Client: The target is the large ribosomal subunit protein bL12, from bacteria of the Terrabacteria group. Its sequence is: MAELEKIMEELSELSVLEAADLVKMLEEKWGVSAAAAPVAVAVAGAATEEAVEEKTEFNVVIKDIGPMKIQVIKAVRQLTSLGLKDAKELAETADSNVLEGVGKTAAEEAKKLLEDAGATVELT

The binder is a nanobody of 116 residues, starting from: QLQLVESGGGLVQAGGSMRLSCAASGTISDYQMGWHRQAPGKQRELVAKIGLASTSYDDSVKGRFTISRDNTKNTVYLQMNSLKVEDTAVYYCAADDLDSDEPDYWGQGTQVTVSS

In silico complex, binder last:
């Protein structure tokens, strides 16, 4: 069994450039792309100053409320701080922004909640 | 059936800070949660509300108070900074089950007293 603590300590001694080179070497050796996973880890730990140009803020937009209006209105209120009247107006307005400038995870959870309630939802 | 219990209140000097907690007996992710307050001789007023992803505040507390929630602990918080004497009130935690504009569940309240 590998000694993970020692491996961690040795990796912690690497510069950001050396860590990036190691990732490339491992990708070649293992025949895989690490882009999906290591980019998230590298951003959290590496602090390379190269900005990831990936979209990090999303708007949650109702395209169509669907047939179950009351359920969608309740879902809007669950996600927001809106009162009943304002949530109803928001939910019944096509292309309305339910949430603005939220992170990817929050946006996807909100979309799922609204779609489960019966709305057609888009992330922009 | 949801029970709410506030804590963290007490006496604080003006300009000070205090954090209120509201522990719920069950899952709060289905509710809009909020804090209300009632000063002596006044009607209860909304202070802050929080959904899963957004918040709103009464104008008198914007920039000074922050509402937050931890759904894994079923707890809502109210961080109060730069407290003023006029913030003196009983603070109530409330939960709205989303069927009406009125909260359905209320805590017993916690006293906050701001002295000059």
């Amino acid at each position: 069994m590998a000694e993970l603590e020692k491996i961690m300590e040795e990796l912690s001694e690497l510069s950001v450039l050396e860590a990036a080179d190691l990732v490339k070497m491992l990708e070649e050796k293992w025949g895989v792309s690490a882009a999906a996973a290591p980019v998230a880890v590298a951003v959290a730990g590496a602090a390379t100053e190269e900005a990831v140009e990936e979209k990090t803020e999303f708007n949650v937009v109702i395209k169509d409320i669907g047939p179950m209006k009351i359920q969608v209105i309740k879902a809007v209120r669950q996600l927001t701080s809106l009162g009943l009247k304002d949530a109803k107006e928001l939910a019944e307005t096509a292309d309305s922004n339910v949430l603005e400038g939220v992170g990817k995870t929050a946006a996807e959870e909100a979309k799922k909640l609204l779609e489960d309630a019966g709305a057609t939802v888009e992330l922009t | 059936q949801l029970q709410l219990v506030e804590s963290g209140g007490g006496l604080v000097q003006a300009g000070g800070s205090m954090r209120l907690s509201c522990a719920a007996s069950g899952t709060i992710s289905d509710y809009q949660m909020g804090w209300h307050r009632q000063a002596p001789g006044k009607q209860r007023e909304l202070v802050a509300k929080i959904g899963l992803a957004s918040t709103s505040y009464d104008d008198s507390v914007k920039g000074r108070f922050t509402i937050s929630r931890d759904n894994t602990k079923n707890t809502v918080y109210l961080q109060m900074n730069s407290l003023k004497v006029e913030d003196t009130a009983v603070y109530y935690c409330a939960a709205d089950d989303l069927d009406s504009d009125e909260p359905d569940y209320w805590g017993q309240g916690t006293q906050v007293t701001v002295s000059s």

Where does it sit on the target?

Consultant: All the structures and outcomes here are computed, and none is measured. The site runs from a target helix carrying K74, R77, Q78 and L79, through the loop from T80 to G83, to L84, with L99 on a nearby strand. The binder's CDR1 and CDR2 meet the end of the helix and the loop, while its acidic CDR3 faces target K74 and R77. Numbering is sequential along each chain, with no antibody scheme.

Client: What happens with the binder mutations S to T at position 54 and L to D at position 98?

Consultant: That design ranks worse than the start, which remains the parent sequence. Binder S54 hydrogen-bonds to the backbone of target L79 and S81, and binder L98 rests against target K74, R77 and Q78. The mutant cannot be placed reliably. Losing the leucine's nonpolar surface may be costly, but this pair cannot separate the two effects.

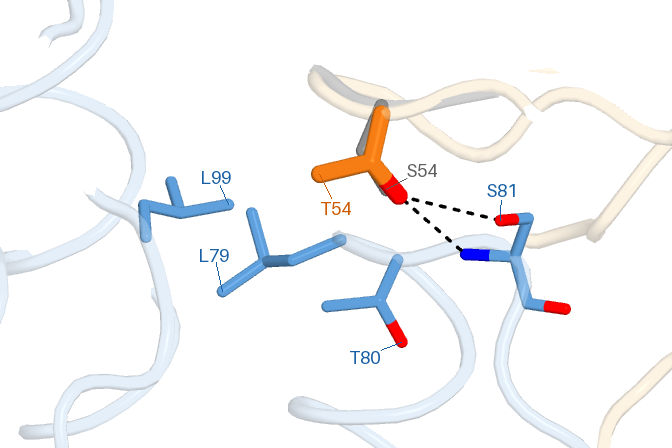
S to T at binder position 54, with the old side chain gray, the new one orange, and target L79, T80, S81 and L99 blue. Dashes in these pictures mark polar contacts in a single prediction; the description keeps to bonds found in a majority of the models.

Client: And T to S at position 55 with S to N at position 56?

Consultant: The ranking is about level, so neither is kept. Binder position 55 only grazes target S81 either way. Binder S56 already hydrogen-bonds to that serine, and the longer asparagine adds packing and a bond to its backbone, without evident benefit.

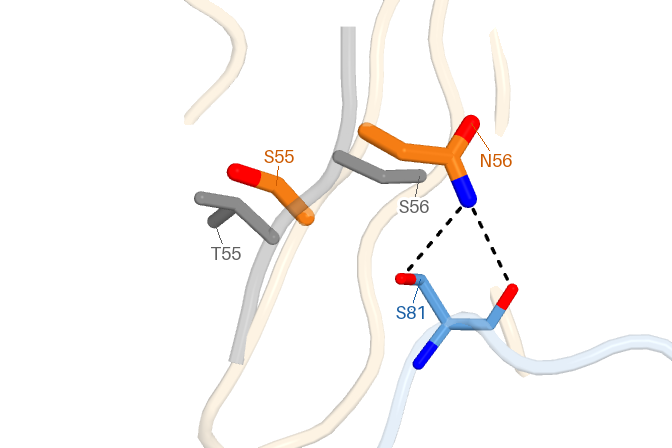
T to S at position 55 and S to N at position 56, beside target S81.

Client: How about T to A at position 55 and L to Y at position 98?

Consultant: This design is predicted to bind more weakly and is dropped. It gives no dependable pose to inspect. Since binder T55 hardly meets the target, I suspect the bulky ring replacing the closely packed L98, though the pair does not prove it.

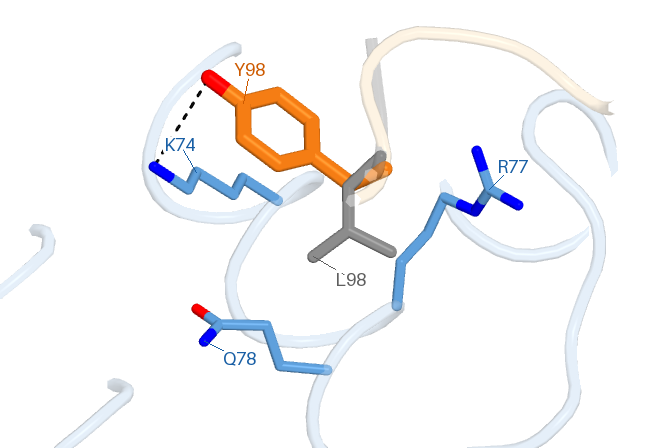
L to Y at position 98, with target K74, R77 and Q78.

Client: What does S to M at position 54 do?

Consultant: It ranks about the same, and serine stays. The backbone hydrogen bond to target L79 survives. Methionine gives up the bond to target S81 and lies against target T80 and L99 instead, apparently an even trade.

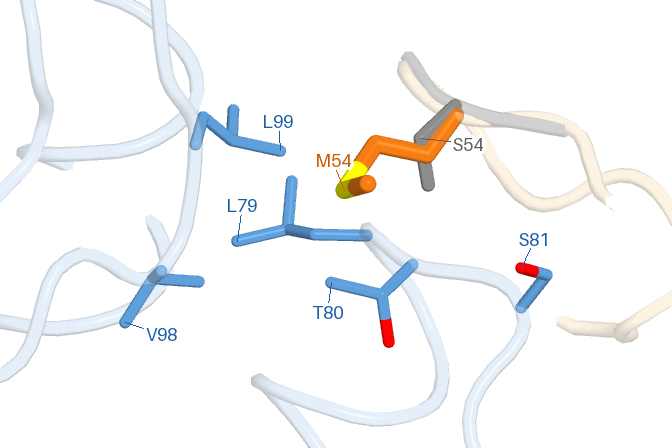
S to M at position 54 near target L79, T80, S81 and L99, with the old binder laid onto the new pose.

Client: And A to I at position 53?

Consultant: It is predicted to bind more tightly and becomes the parent sequence. This CDR2 residue keeps its backbone bond to target L79 and its contact with target L99, and now also reaches target A106. The larger branched side chain probably fills a hydrophobic patch that alanine leaves partly open. Next door, binder S54 gains packing against target T80 and loses its bond to target S81.

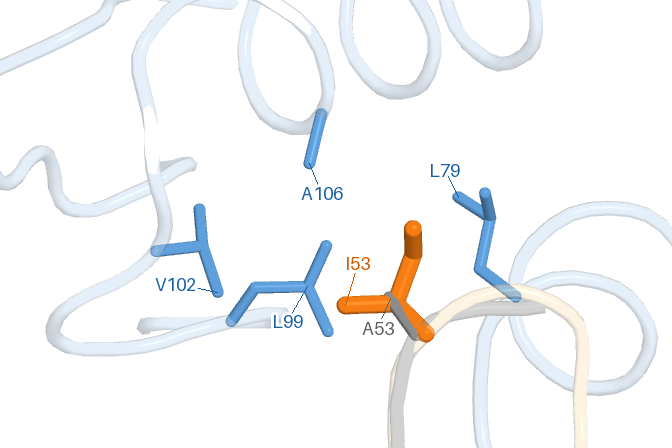
A to I at position 53, with target L79, L99, V102 and A106.

Client: What about L to R at position 52 with D to Y at position 96?

Consultant: The ranking hardly moves, so the parent sequence stands. Binder R52 keeps the contacts with target Q78 and swaps packing on target L79 for a salt bridge to target E109. Tyrosine at binder position 96 loses the salt bridge to target R77, and binder K49 now lies near that like charge. The gains and losses may cancel.

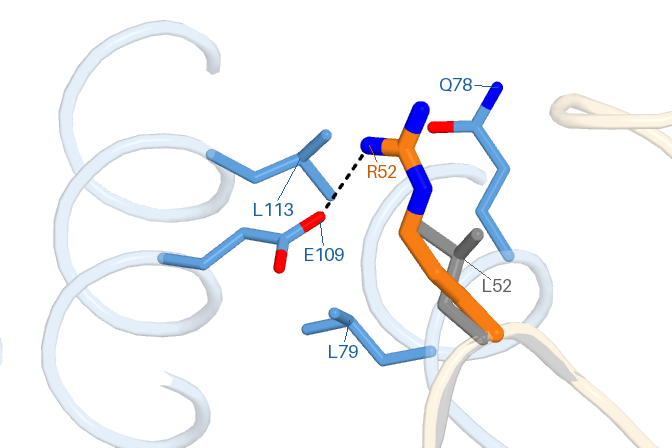
L to R at position 52, with target Q78, L79, E109 and L113.

Client: And L to Y at position 52?

Consultant: It ranks far lower, and leucine stays. Binder L52 fits against target Q78 and L79, with a backbone bond to Q78, whereas the tyrosine design has no trustworthy placement. A rigid ring may fit poorly where a flexible arginine can adapt.

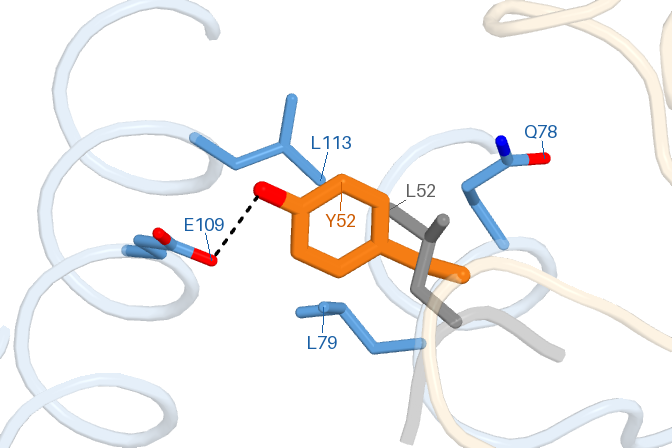
L to Y at position 52, with target Q78, L79, E109 and L113.

Client: What comes of D to E at position 99?

Consultant: Predicted binding is essentially unchanged, and the mutation is not kept. Either acid in this CDR3 position forms a salt bridge with target K74, so the extra length seems to add nothing.

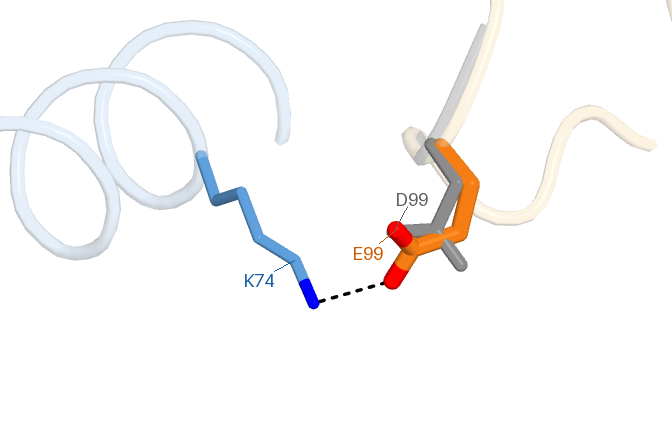
D to E at position 99 beside target K74, with the old binder laid onto the new pose.

Client: How does L to Y at position 98 fare alone?

Consultant: It ranks far worse and is discarded. In the parent sequence, binder L98 nestles against target R77 and Q78 and hydrogen-bonds to R77 through its backbone. With tyrosine, no convincing complex emerges. Leucine probably suits the nonpolar stems of those side chains better than a broad ring does.

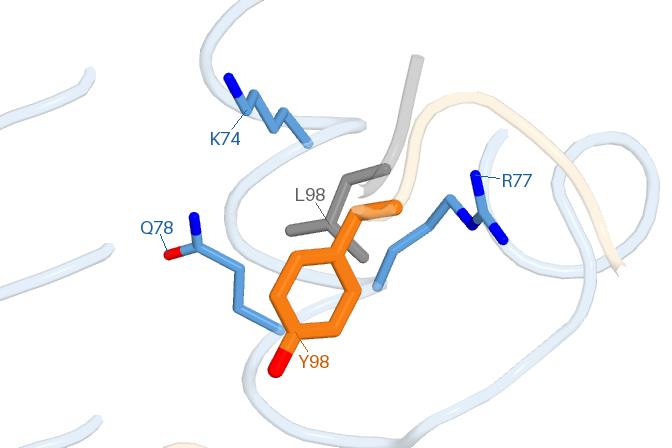
L to Y at position 98, beside target K74, R77 and Q78.

Client: And I to S at position 53 with S to T at position 56?

Consultant: That pair is predicted to bind much more weakly, and neither is carried forward. Its pose is too uncertain to read. A small polar serine would plausibly forfeit the packing of binder I53 on target L99 and A106, but threonine could also disturb the hydrogen bond from binder position 56 to target S81.

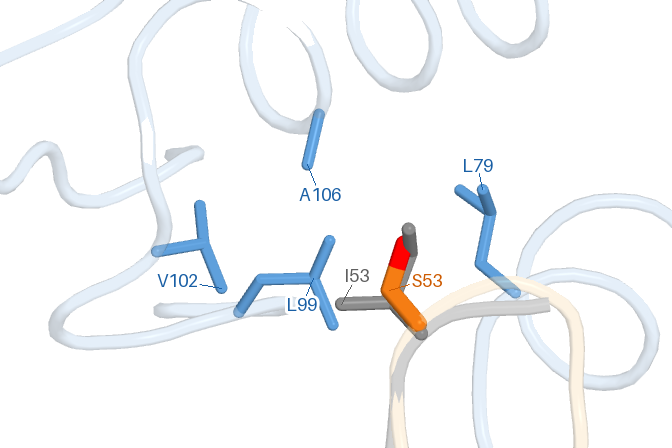
I to S at position 53, with target L79, L99, V102 and A106.

Client: What about D to W at position 99?

Consultant: It ranks on a par with the parent sequence, which is retained. Tryptophan replaces the salt bridge to target K74 with packing against the same lysine. A negative charge therefore appears optional here.

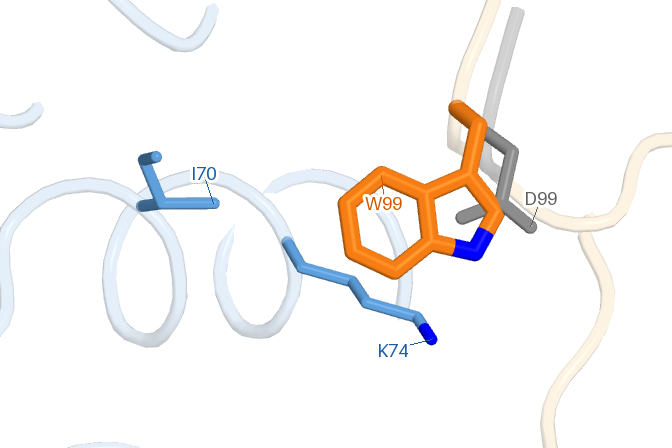
D to W at position 99, with target I70 and K74.

Client: And S to T at position 54 by itself?

Consultant: This design ranks higher, so the parent sequence now carries I53 and T54. Threonine keeps the backbone bond to target L79 and the packing on target T80, and restores a hydrogen bond to the backbone of target S81. Its branching may help orient the hydroxyl. The gain comes even though binder K49 sits close to the positive target R77. It also points to aspartate at position 98 as the trouble in the earlier pair, though that design has a different parent.

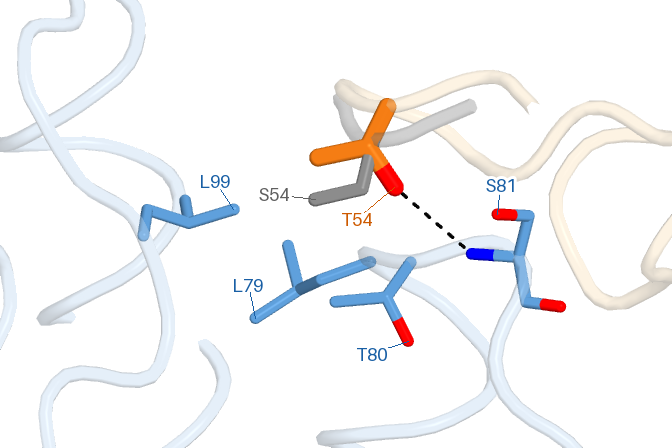
S to T at position 54, with target L79, T80, S81 and L99.

Client: What does G to E at position 51 do?

Consultant: It is predicted to bind far more weakly, so glycine remains. Binder G51 lightly brushes the target from Q78 to S81, and the mutant finds no reliable pose. There may be no room for a side chain, or CDR2 may need a backbone shape that glycine allows.

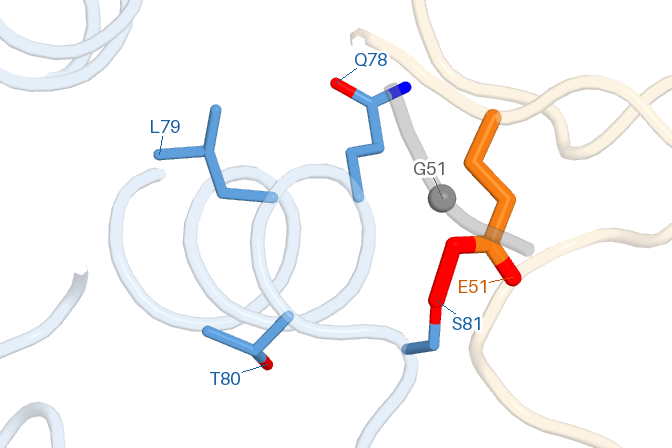
G to E at position 51, with target Q78, L79, T80 and S81.

Client: And G to A at position 51 with I to T at position 53?

Consultant: The design ranks much lower and is set aside. Without a credible pose, the cause is open. Alanine could crowd the close approach at binder G51, while threonine offers target L79, L99 and A106 less hydrophobic surface than isoleucine.

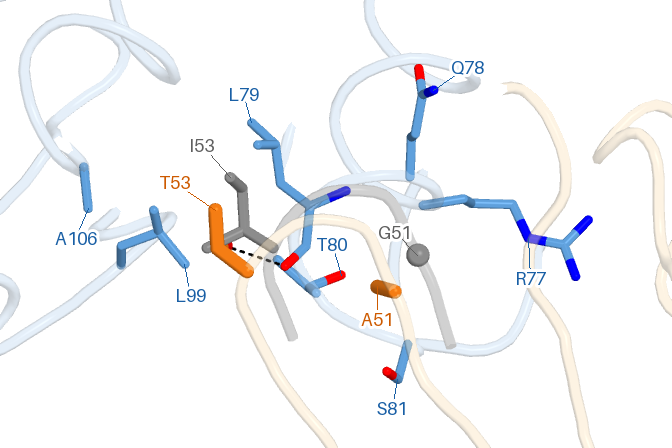
G to A at position 51 and I to T at position 53, with target R77 to S81, L99 and A106.

Client: How about L to D at position 98 alone?

Consultant: It ranks far worse, and leucine is retained. Aspartate preserves the backbone hydrogen bond to target R77 but loses the packing on target R77 and Q78, and forms no salt bridge in return. Binder K49 also loses its bond to target S81. Despite the positive charges nearby, this position seems to need nonpolar contact.

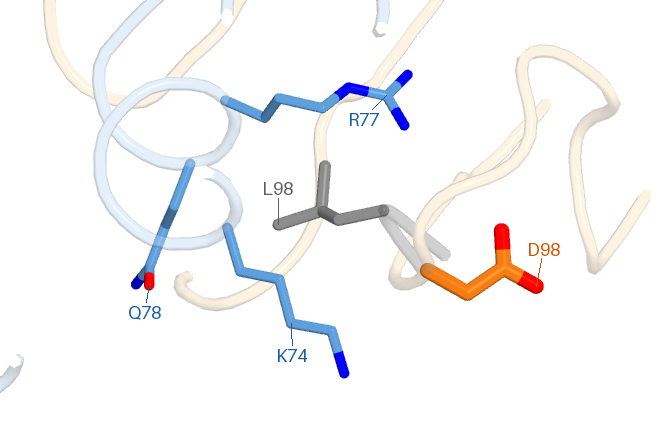
L to D at position 98, with target K74, R77 and Q78.

Client: And L to S at position 52?

Consultant: Predicted binding is weaker, so the parent sequence holds. Serine keeps the backbone bonds to target Q78 and L79 and adds a hydrogen bond to the Q78 backbone. However, the leucine's packing disappears, as does the bond from binder S29 to target Q78. The new polar contact apparently cannot repay those losses.

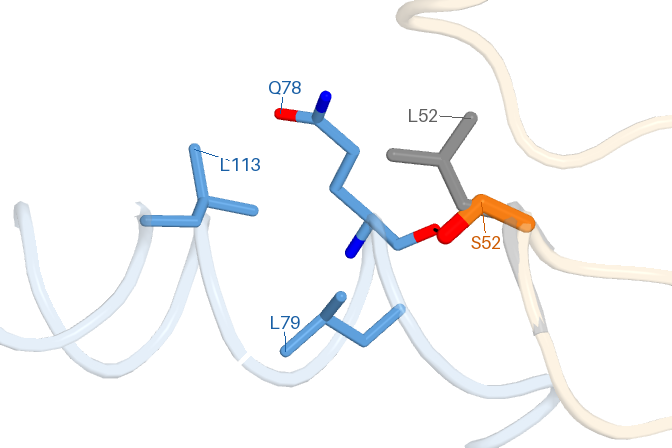
L to S at position 52, with target Q78, L79 and L113.

Client: What about T to A at position 55 with D to T at position 96?

Consultant: This design ranks better, and both mutations are kept. The contacts do not explain why. Binder position 55 still only skims target S81, and T96 gives up the salt bridge to target R77. Binder L52 also loses its backbone bond to target L79, and binder T54 loses its contacts with target T80 and S81. Neither mutation can take the credit alone.

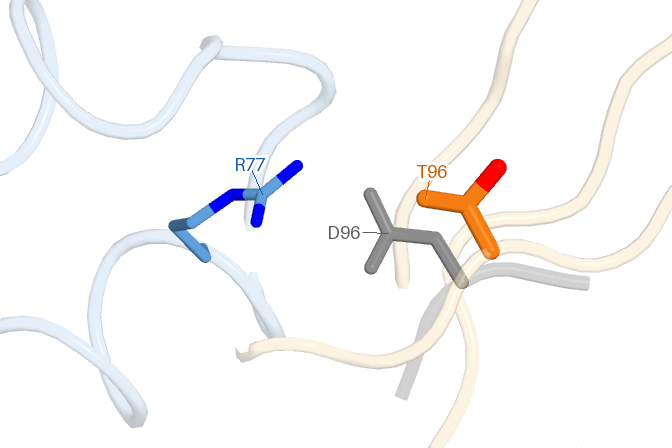
D to T at position 96, beside target R77.

Client: Which design is best overall?

Consultant: That one, with I53, T54, A55 and T96. It ranks far higher than the start, and its interface is predicted with confidence. Its sequence is: QLQLVESGGGLVQAGGSMRLSCAASGTISDYQMGWHRQAPGKQRELVAKIGLITASYDDSVKGRFTISRDNTKNTVYLQMNSLKVEDTAVYYCAATDLDSDEPDYWGQGTQVTVSS

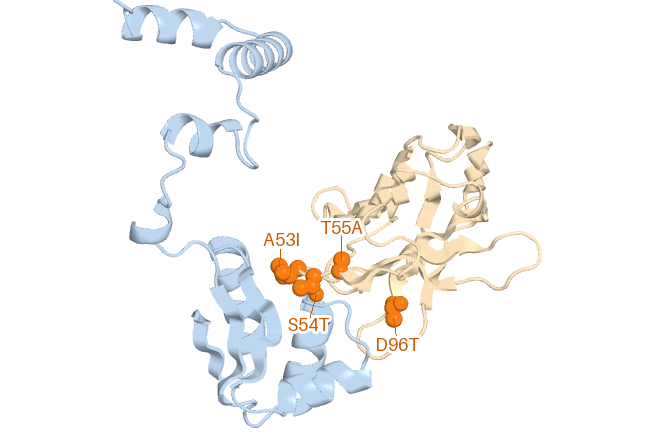
The whole final complex, with the target pale blue, the binder pale orange and the side chains that differ from the start as orange spheres.

Client: So what does this target want from a binder?

Consultant: The predictions favor a CDR2 whose backbone, at positions 52 to 54, hydrogen-bonds to the backbone of target Q78 and L79. They prefer glycine at 51, leucine at 52, a hydrophobic isoleucine at 53 reaching target L99 and A106, and threonine at 54. Around this, binder S29 and D30 bond to target Q78, binder Q32 to the backbone of target R77, T80 and L82, and binder K49 and S56 to target S81, though of these only position 56 is varied.

In CDR3, they favor leucine at 98 against target K74, R77 and Q78, while the untested binder D101 supplies a salt bridge to R77. Binder position 99 accepts either acid or tryptophan, and 96 need not be acidic. The changes to avoid are tyrosine at 52 or 98, serine at 52, aspartate at 98, glutamate or perhaps any side chain at 51, and probably small polar residues at 53.